Target, glutaredoxin-related protein 5, mitochondrial, from Aphidomorpha: MTSLLRQMCNINKTTRISSLNIYKQFLCTKSDDPIQSHIGKLVKGNKIVVFMKGNPQAPRCGFSNAVVDILNIHKAKFEAHDVLVDENLRNGIKEFSNWPTIPQVFVDGEFIGGCDILLQLHRSGELDKILEKNNQEKPVA

Starting nanobody, numbered sequentially like the target: EVQLVESGGGLVQAGESLRLSCAASGSVSNFFFLGWYRQPPGKQREGVAAILKDGTPIYAESVKGRFAISKANAKNTVYLQMNSLRPEDTAVYYCKVDIGRQAYWGQGTQVTVSS

Folding the sequences together gives this model.
Amino acid sequence: MTSLLRQMCNINKTTRISSLNIYKQFLCTKSDDPIQSHIGKLVKGNKIVVFMKGNPQAPRCGFSNAVVDILNIHKAKFEAHDVLVDENLRNGIKEFSNWPTIPQVFVDGEFIGGCDILLQLHRSGELDKILEKNNQEKPVA
Amino acid sequence: EVQLVESGGGLVQAGESLRLSCAASGSVSNFFFLGWYRQPPGKQREGVAAILKDGTPIYAESVKGRFAISKANAKNTVYLQMNSLRPEDTAVYYCKVDIGRQAYWGQGTQVTVSS
């Protein structure tokens, strides 16, 4: 994985060569933020990624608890990131997803929702399909 | 503060049924998750079944069709009906509620299923 600092700066540094390439630089402005680039790699690095308050063994709010409990019942493997230990991550994930609250769940790099949306997806039957798609192997009935 | 007390565990033969109860002391009306985990011997605690905030049940795949969860609001109690029990269902069963900013756990009740 390349350095977030190098990835964030590469396109901006090329614009010092020619002002005619300024509009191409705009296509990378959001990805130049080191925390945004870092989050992008995190959500793509595992099939299920959760940003939460606390960790799965000791969640620090009821919403984060509920998300972990729902995933645990599905026996879904997930990577968790505690936003309480990293304020840049906490603020960055809200900007990245354009979603104002924690917890946040990503599947295959796609933002799926927080606690209330997971409940809605469960009620509709869609959550089972989303989580089954990401399992590597399931027992044959 | 919420206190959870489980009951109904015991020793049964494979294929038999048990009904677990979890009585809550204090209001759980604003829960996000109210249900059951279990810890098999020598293994980590795993989720079993719950009633979610919107009243819908959720089940682990290993217990779907055999276990049924229900809640008696007037009694402030959640039940786990466990049918067609198997030896692998042997575990300490824990009641859990996620409510507000807190999670509360019961002390657990032993379920042993002999083959």

Nothing here has been measured: the structures are modelled, and each mutation is judged by how a structure prediction model scores the interface, not by an assay.

The first step makes I58S/G100N, one change in CDR2 and one in CDR3, and it scores far below the starting design. In the start, I58 packs against the target's I70, I73 and H122, while the backbone of G100 hydrogen-bonds with the backbone of G62. With both mutations the model finds no pose it trusts. Serine is small and polar, so it probably fills the greasy patch at I70 and I73 poorly, but the pair cannot be separated. The start remains the incumbent.

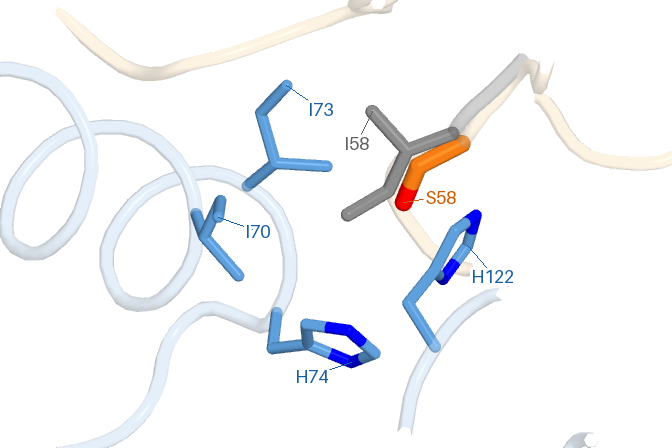
I58S laid onto the earlier design's pose, with the old side chain gray, the new one orange and target residues I70, I73, H74 and H122 blue. Each close-up shows one of several predicted models, with close polar atoms joined by dashes; a bond that most other predictions lack is treated as absent in the text.

D98Y, a single mutation in CDR3, comes out far behind in the prediction. D98 packs on the target's N65 and its side chain hydrogen-bonds to the backbone of A66, although it also sits near the like-charged D69. The variant has no reliable pose. Tyrosine relieves the charge clash, yet it is much bulkier, and size is the likelier problem. The start is kept.

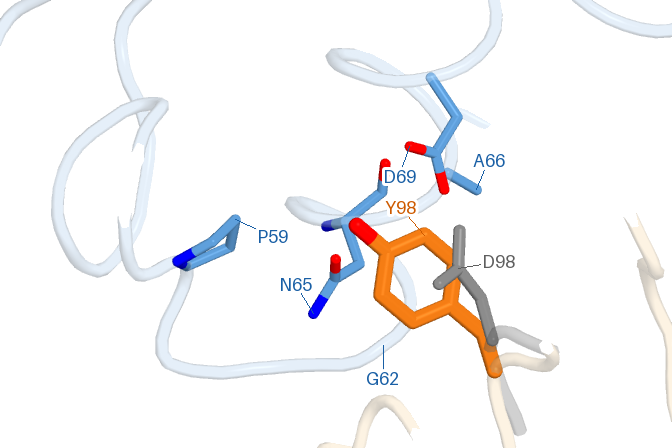
D98Y laid onto the earlier design's pose, near target residues P59, G62, N65, A66 and D69.

Next come F33L/A50P/D98E/R101N, spread over all three CDRs, and predicted binding is greatly reduced. F33 packs on the target's D69 and I73, and D98 holds N65 and A66; A50 and R101 make only slight contact, with I73 and with R60, C61 and G62 respectively. The modelled complex loses its definition. Leucine gives up an aromatic ring and glutamate is longer than aspartate, either of which could hurt, but four mutations together assign no blame. The incumbent does not change.

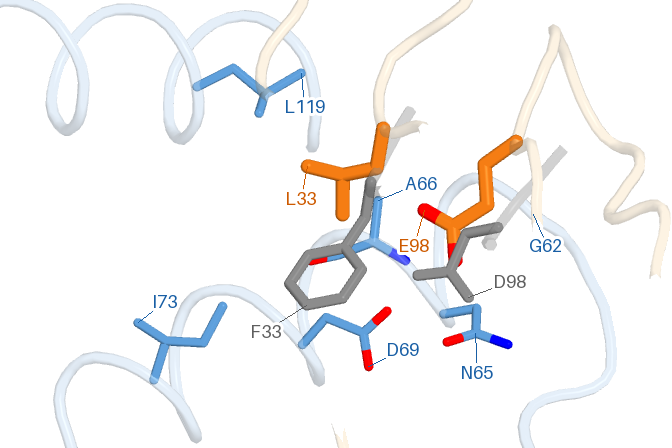
D98E and F33L, with target residues G62, N65, A66, D69, I73 and L119.

F33Y/D54Q, in CDR1 and CDR2, is predicted to destabilize the complex strongly. F33 starts out packed on D69 and I73, and D54 forms a salt bridge with the target's R123. Neither contact can be read in the variant, whose placement is uncertain. Glutamine is neutral and cannot pair with R123 by charge, while tyrosine adds a polar group to the ring at 33; the two effects stay entangled. The start carries on.

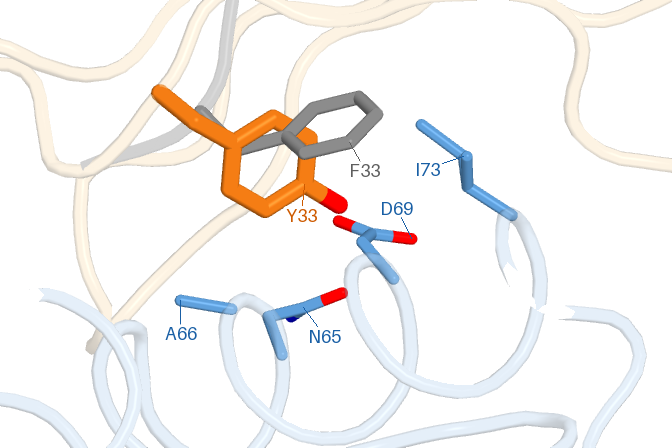
F33Y laid onto the earlier design's pose, with target residues N65, A66, D69 and I73.

The following step pairs F33L with T56D in CDR2, and it scores far below the incumbent. T56 only grazes the target's H122 and R123 beforehand, whereas F33 is well packed on D69 and I73. Again no dependable pose emerges. An acid near R123 looks reasonable on charge alone, so the lost ring at 33 is the more natural suspect, though not an isolated one. The start is still the design to beat.

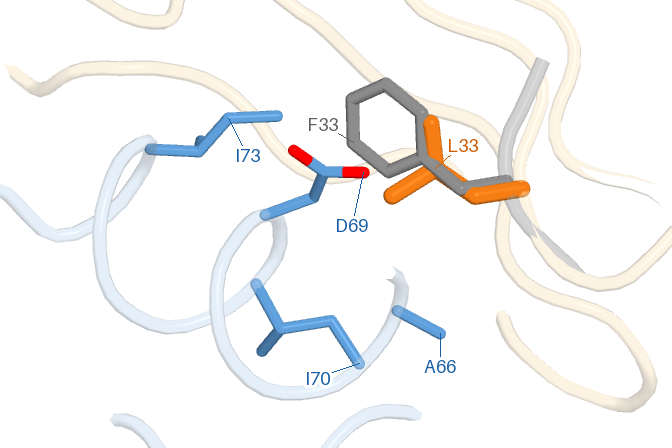
F33L laid onto the earlier design's pose, with target residues A66, D69, I70 and I73.

Q102R changes one CDR3 residue, and the prediction puts it far behind. Q102 has no steady contact with the target, so there is no lost interaction to point to, and the variant's pose is too uncertain to show a new one. The contacts do not explain this result. The incumbent stands.

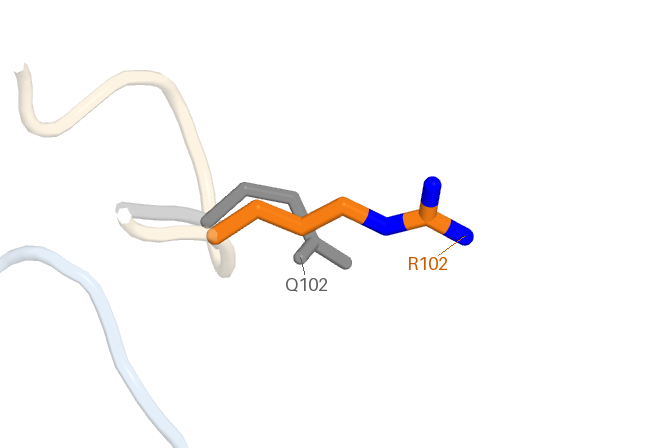
Q102R in CDR3, with no target residue close enough to be drawn.

G100S/R101E, two neighbors in CDR3, comes out ahead in the prediction, by a plain margin. S100 keeps the backbone-to-backbone hydrogen bond with the target's G62, and E101 touches R60, C61 and G62 as lightly as R101 did. The listed contacts are therefore unchanged. Replacing arginine with glutamate removes a like charge near R60, which may help, but the serine could matter as much. This double mutant becomes the incumbent.

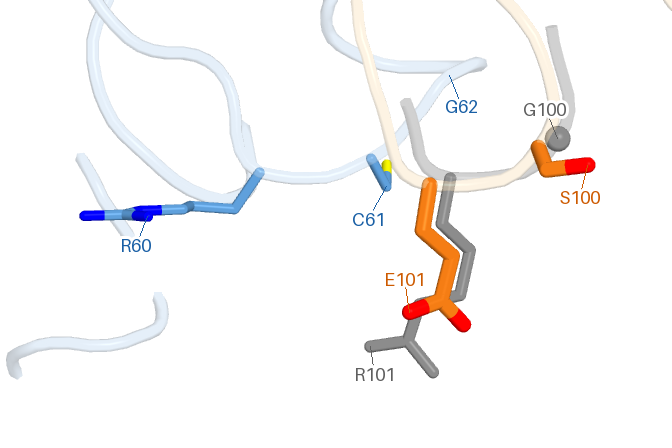
G100S and R101E beside target residues R60, C61 and G62.

F33Y/L52Y/P57L/A103N touches every CDR, and predicted binding falls sharply. Before the change, F33 packs on D69 and I73, L52 on L119 and H122, the backbone of P57 hydrogen-bonds to H122, and A103 brushes N65. The model cannot place the variant with confidence. Three of the four side chains grow, so crowding is a fair guess, without a single culprit. The G100S/R101E design is retained.

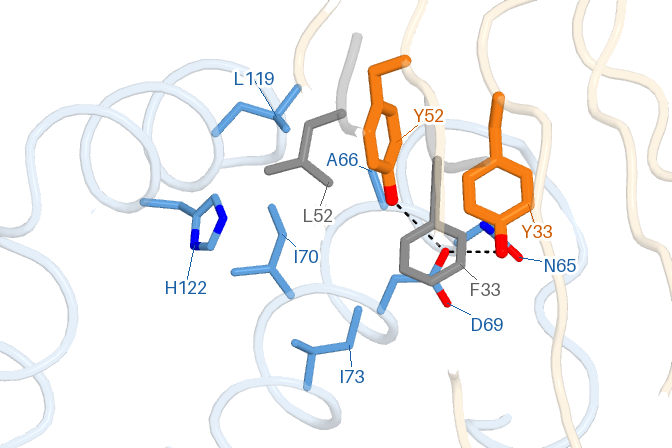
L52Y and F33Y, with target residues N65, A66, D69, I70, I73, L119 and H122.

D54E, alone in CDR2, scores above the incumbent, again plainly. The salt bridge with the target's R123 survives the swap, and A103, over in CDR3, now packs on N65. Glutamate has the same charge as aspartate on a longer side chain, which may suit R123 slightly better; since the mutation stands alone, the predicted gain is its own. E54 is carried forward.

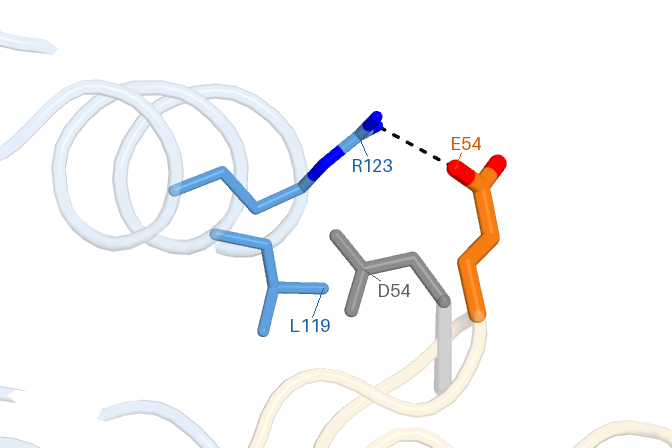
D54E facing target residues L119 and R123.

I58L/I99T joins a CDR2 mutation to a CDR3 one and is predicted to destabilize the complex severely. I58 packs on the target's I73 and H122, and the backbone of I99 hydrogen-bonds with the backbone of G62. No trustworthy pose remains. Leucine keeps position 58 hydrophobic, while threonine makes position 99 more polar, so the latter looks the riskier swap, but this step cannot settle it. The D54E design stays.

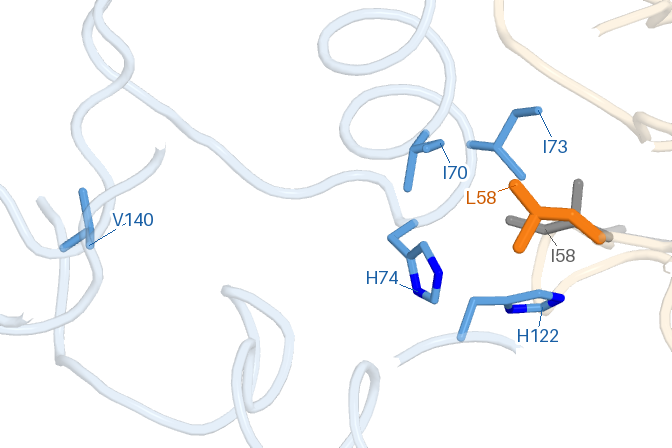
I58L, with target residues I70, I73, H74, H122 and V140.

D98Y returns, now on the improved background, and again lands far behind in the prediction. Here D98 packs on both N65 and A66, and still hydrogen-bonds to the backbone of A66 despite the nearby D69. As before, the variant is left without a convincing pose. The same mutation fares the same way in two backgrounds, consistent with a bulky ring being poorly tolerated here. The incumbent is unchanged.

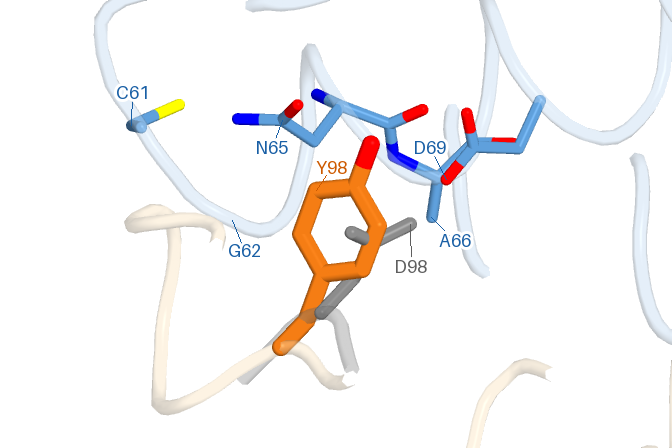
D98Y laid onto the earlier design's pose, with target residues C61, G62, N65, A66 and D69.

F32T/K96H, in CDR1 and CDR3, scores far below the incumbent. F32 packs on the target's F63, A66 and C115; K96 hydrogen-bonds to N65 and forms a salt bridge with D69. The model loses its grip on the arrangement. Threonine offers far less greasy surface, and histidine is less reliably charged than lysine, so both swaps plausibly weaken their sites. Neither is tested alone, and neither is kept.

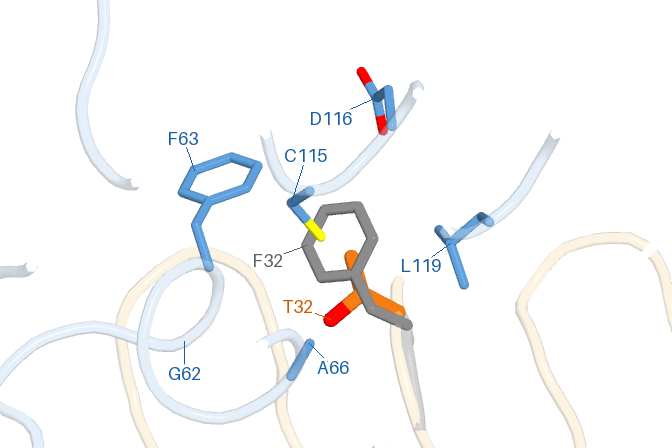
F32T laid onto the earlier design's pose, with target residues G62, F63, A66, C115, D116 and L119.

L52H/T56I, both in CDR2, leaves predicted binding much reduced. L52 packs on the target's I70, L119 and H122, and T56 on H122 and R123. Once more the predicted placement is unreliable. Histidine is more polar than leucine and may sit badly against I70 and L119; isoleucine's part is unknown. The D54E design continues.

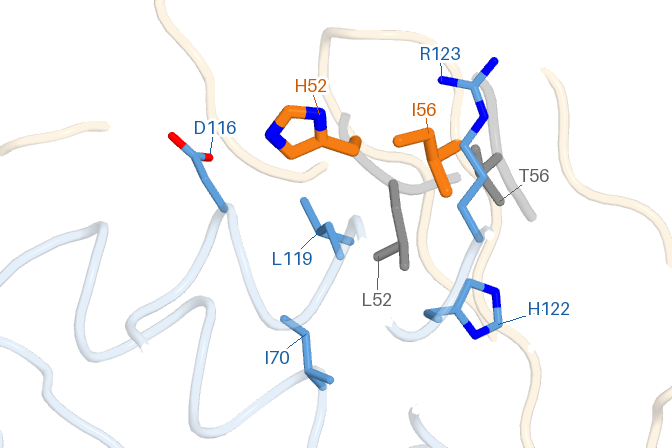
L52H and T56I, with target residues I70, D116, L119, H122 and R123.

F32L/L52D/I58L/I99V spans the three CDRs and is predicted to stabilize the complex by a large margin. L32 packs on G62 and F63, giving up A66 and C115. D52 leaves the greasy contacts of L52 and forms a salt bridge with R123. L58 reaches I70, I73, H74 and H122, more than I58 did, while V99 only grazes G62 without the earlier backbone bond. Elsewhere, F33 trades I73 for I70 and L119, the backbone of T56 gains a hydrogen bond to H122, and K53 loses its salt bridge with D116 and its packing on L119. The new opposite-charge pair at R123 is an attractive explanation, but the credit belongs to the four together. They form the new incumbent.

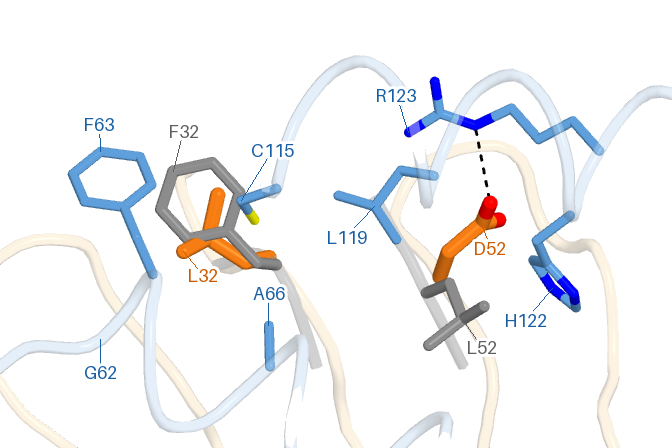
F32L and L52D, with target residues G62, F63, A66, C115, L119, H122 and R123.

V99T, a lone CDR3 mutation, comes out behind in the prediction, though less drastically than many. T99 brushes G62 and F63, where V99 brushes G62 only. Around it, S100 loses its backbone hydrogen bond with G62 while E101 gains one, L32 no longer packs on G62, and F33 adds A66. Threonine is close to valine in size but more polar, so polarity may be what disturbs this stretch of loop. V99 is kept.

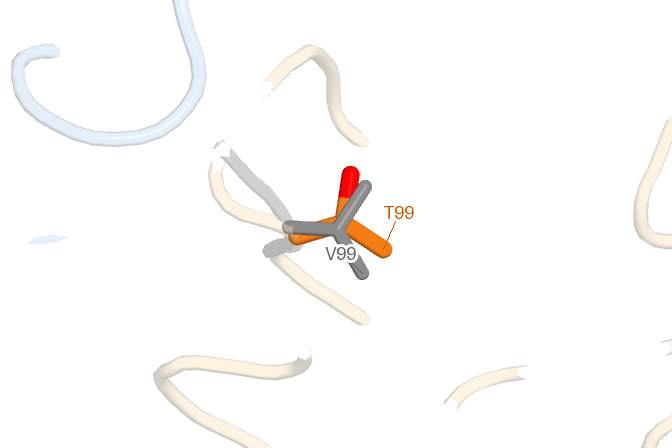
V99T in CDR3, with no target residue close enough to be drawn.

F33Q/S100A, in CDR1 and CDR3, scores far below the incumbent. This time the pose can be read. A100 keeps both the backbone hydrogen bond with G62 and the packing on F63, whereas Q33 merely skims A66, D69, I70 and L119, where F33 packed on the last three. Y37 also stops packing on N72, and the T56 backbone bond to H122 disappears. The contacts point toward position 33, where a polar chain replaces a ring, though the two mutations are not tested apart. The incumbent holds.

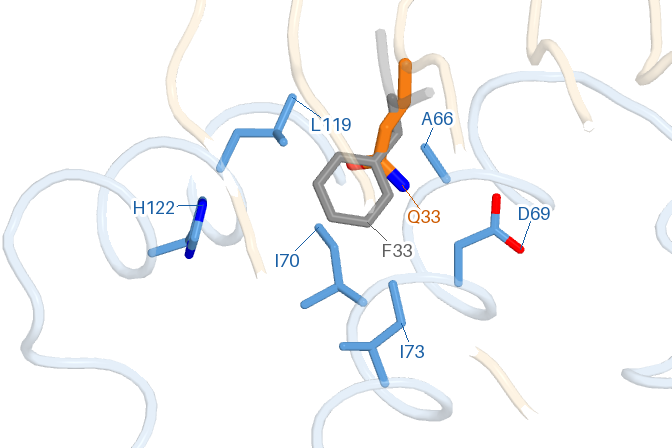
F33Q, with target residues A66, D69, I70, I73, L119 and H122.

F33N/D52E, in CDR1 and CDR2, is also far behind in the prediction. F33 packs on D69, I70 and L119, and D52 pairs with R123. The variant yields no secure pose. Glutamate preserves the charge at 52, while asparagine is smaller than phenylalanine and polar, so the loss at 33 is again the likelier cause, without proof. Both mutations are dropped.

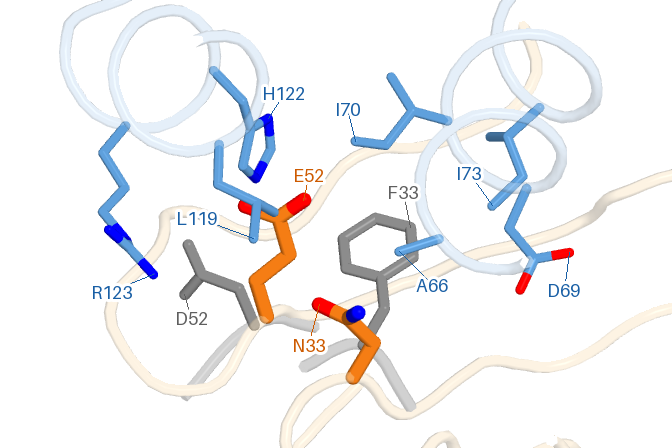
F33N and D52E laid onto the earlier design's pose, with target residues A66, D69, I70, I73, L119, H122 and R123.

E54K reverses a charge in CDR2, and predicted binding is essentially unchanged. E54 packs on the target's R123, and K54 does the same. A lysine beside an arginine would normally be unwelcome; D52, which already pairs with R123, may soften the effect. With nothing gained, E54 stays.

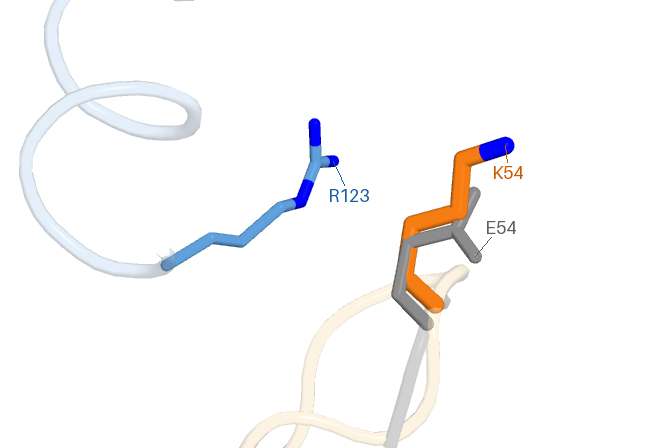
E54K beside target residue R123.

The best design overall is the incumbent set by F32L/L52D/I58L/I99V, which also carries D54E and G100S/R101E. It scores far above the start in the prediction: EVQLVESGGGLVQAGESLRLSCAASGSVSNFLFLGWYRQPPGKQREGVAAIDKEGTPLYAESVKGRFAISKANAKNTVYLQMNSLRPEDTAVYYCKVDVSEQAYWGQGTQVTVSS

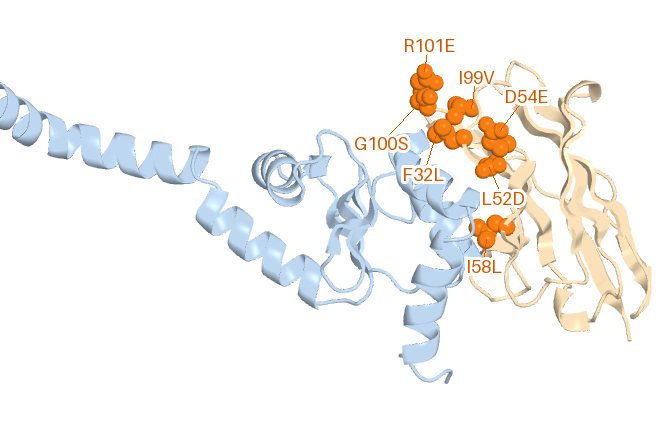
The whole final complex, target pale blue and binder pale orange, with the side chains that differ from the start as orange spheres.

What the predictions favor on this target is a greasy center ringed by charge pairs. Position 33 wants phenylalanine, against D69, I70 and L119: leucine, tyrosine, glutamine and asparagine all accompany large losses, though always beside other mutations. Position 58 wants a large hydrophobic residue for I70 and I73; leucine features in the best design, and its earlier failure came alongside I99T. Position 32 works as phenylalanine or leucine near F63, while threonine is tried only with K96H.

Near R123, acidic residues are favored. Glutamate at 54 improves on aspartate by itself, but the charge there seems to matter little once D52 is present. Aspartate at 52 succeeds only as part of a group. K96 pairs with D69 and is best left as lysine, a lesson resting on one combined step. The framework contacts of Y37 with D69 and N72, and of E46 with K75, are never mutated, so they are simply worth preserving.

In CDR3, D98 should stay: tyrosine there fails twice on its own. Valine is preferred to threonine at 99, and a small residue at 100 fits the backbone contact with G62. Q102 is also best left alone, since arginine costs a great deal for reasons the contacts do not reveal. The things to avoid, then, are polar replacements in the greasy center, bulk at 98, and the assumption that a residue without contacts is free to change.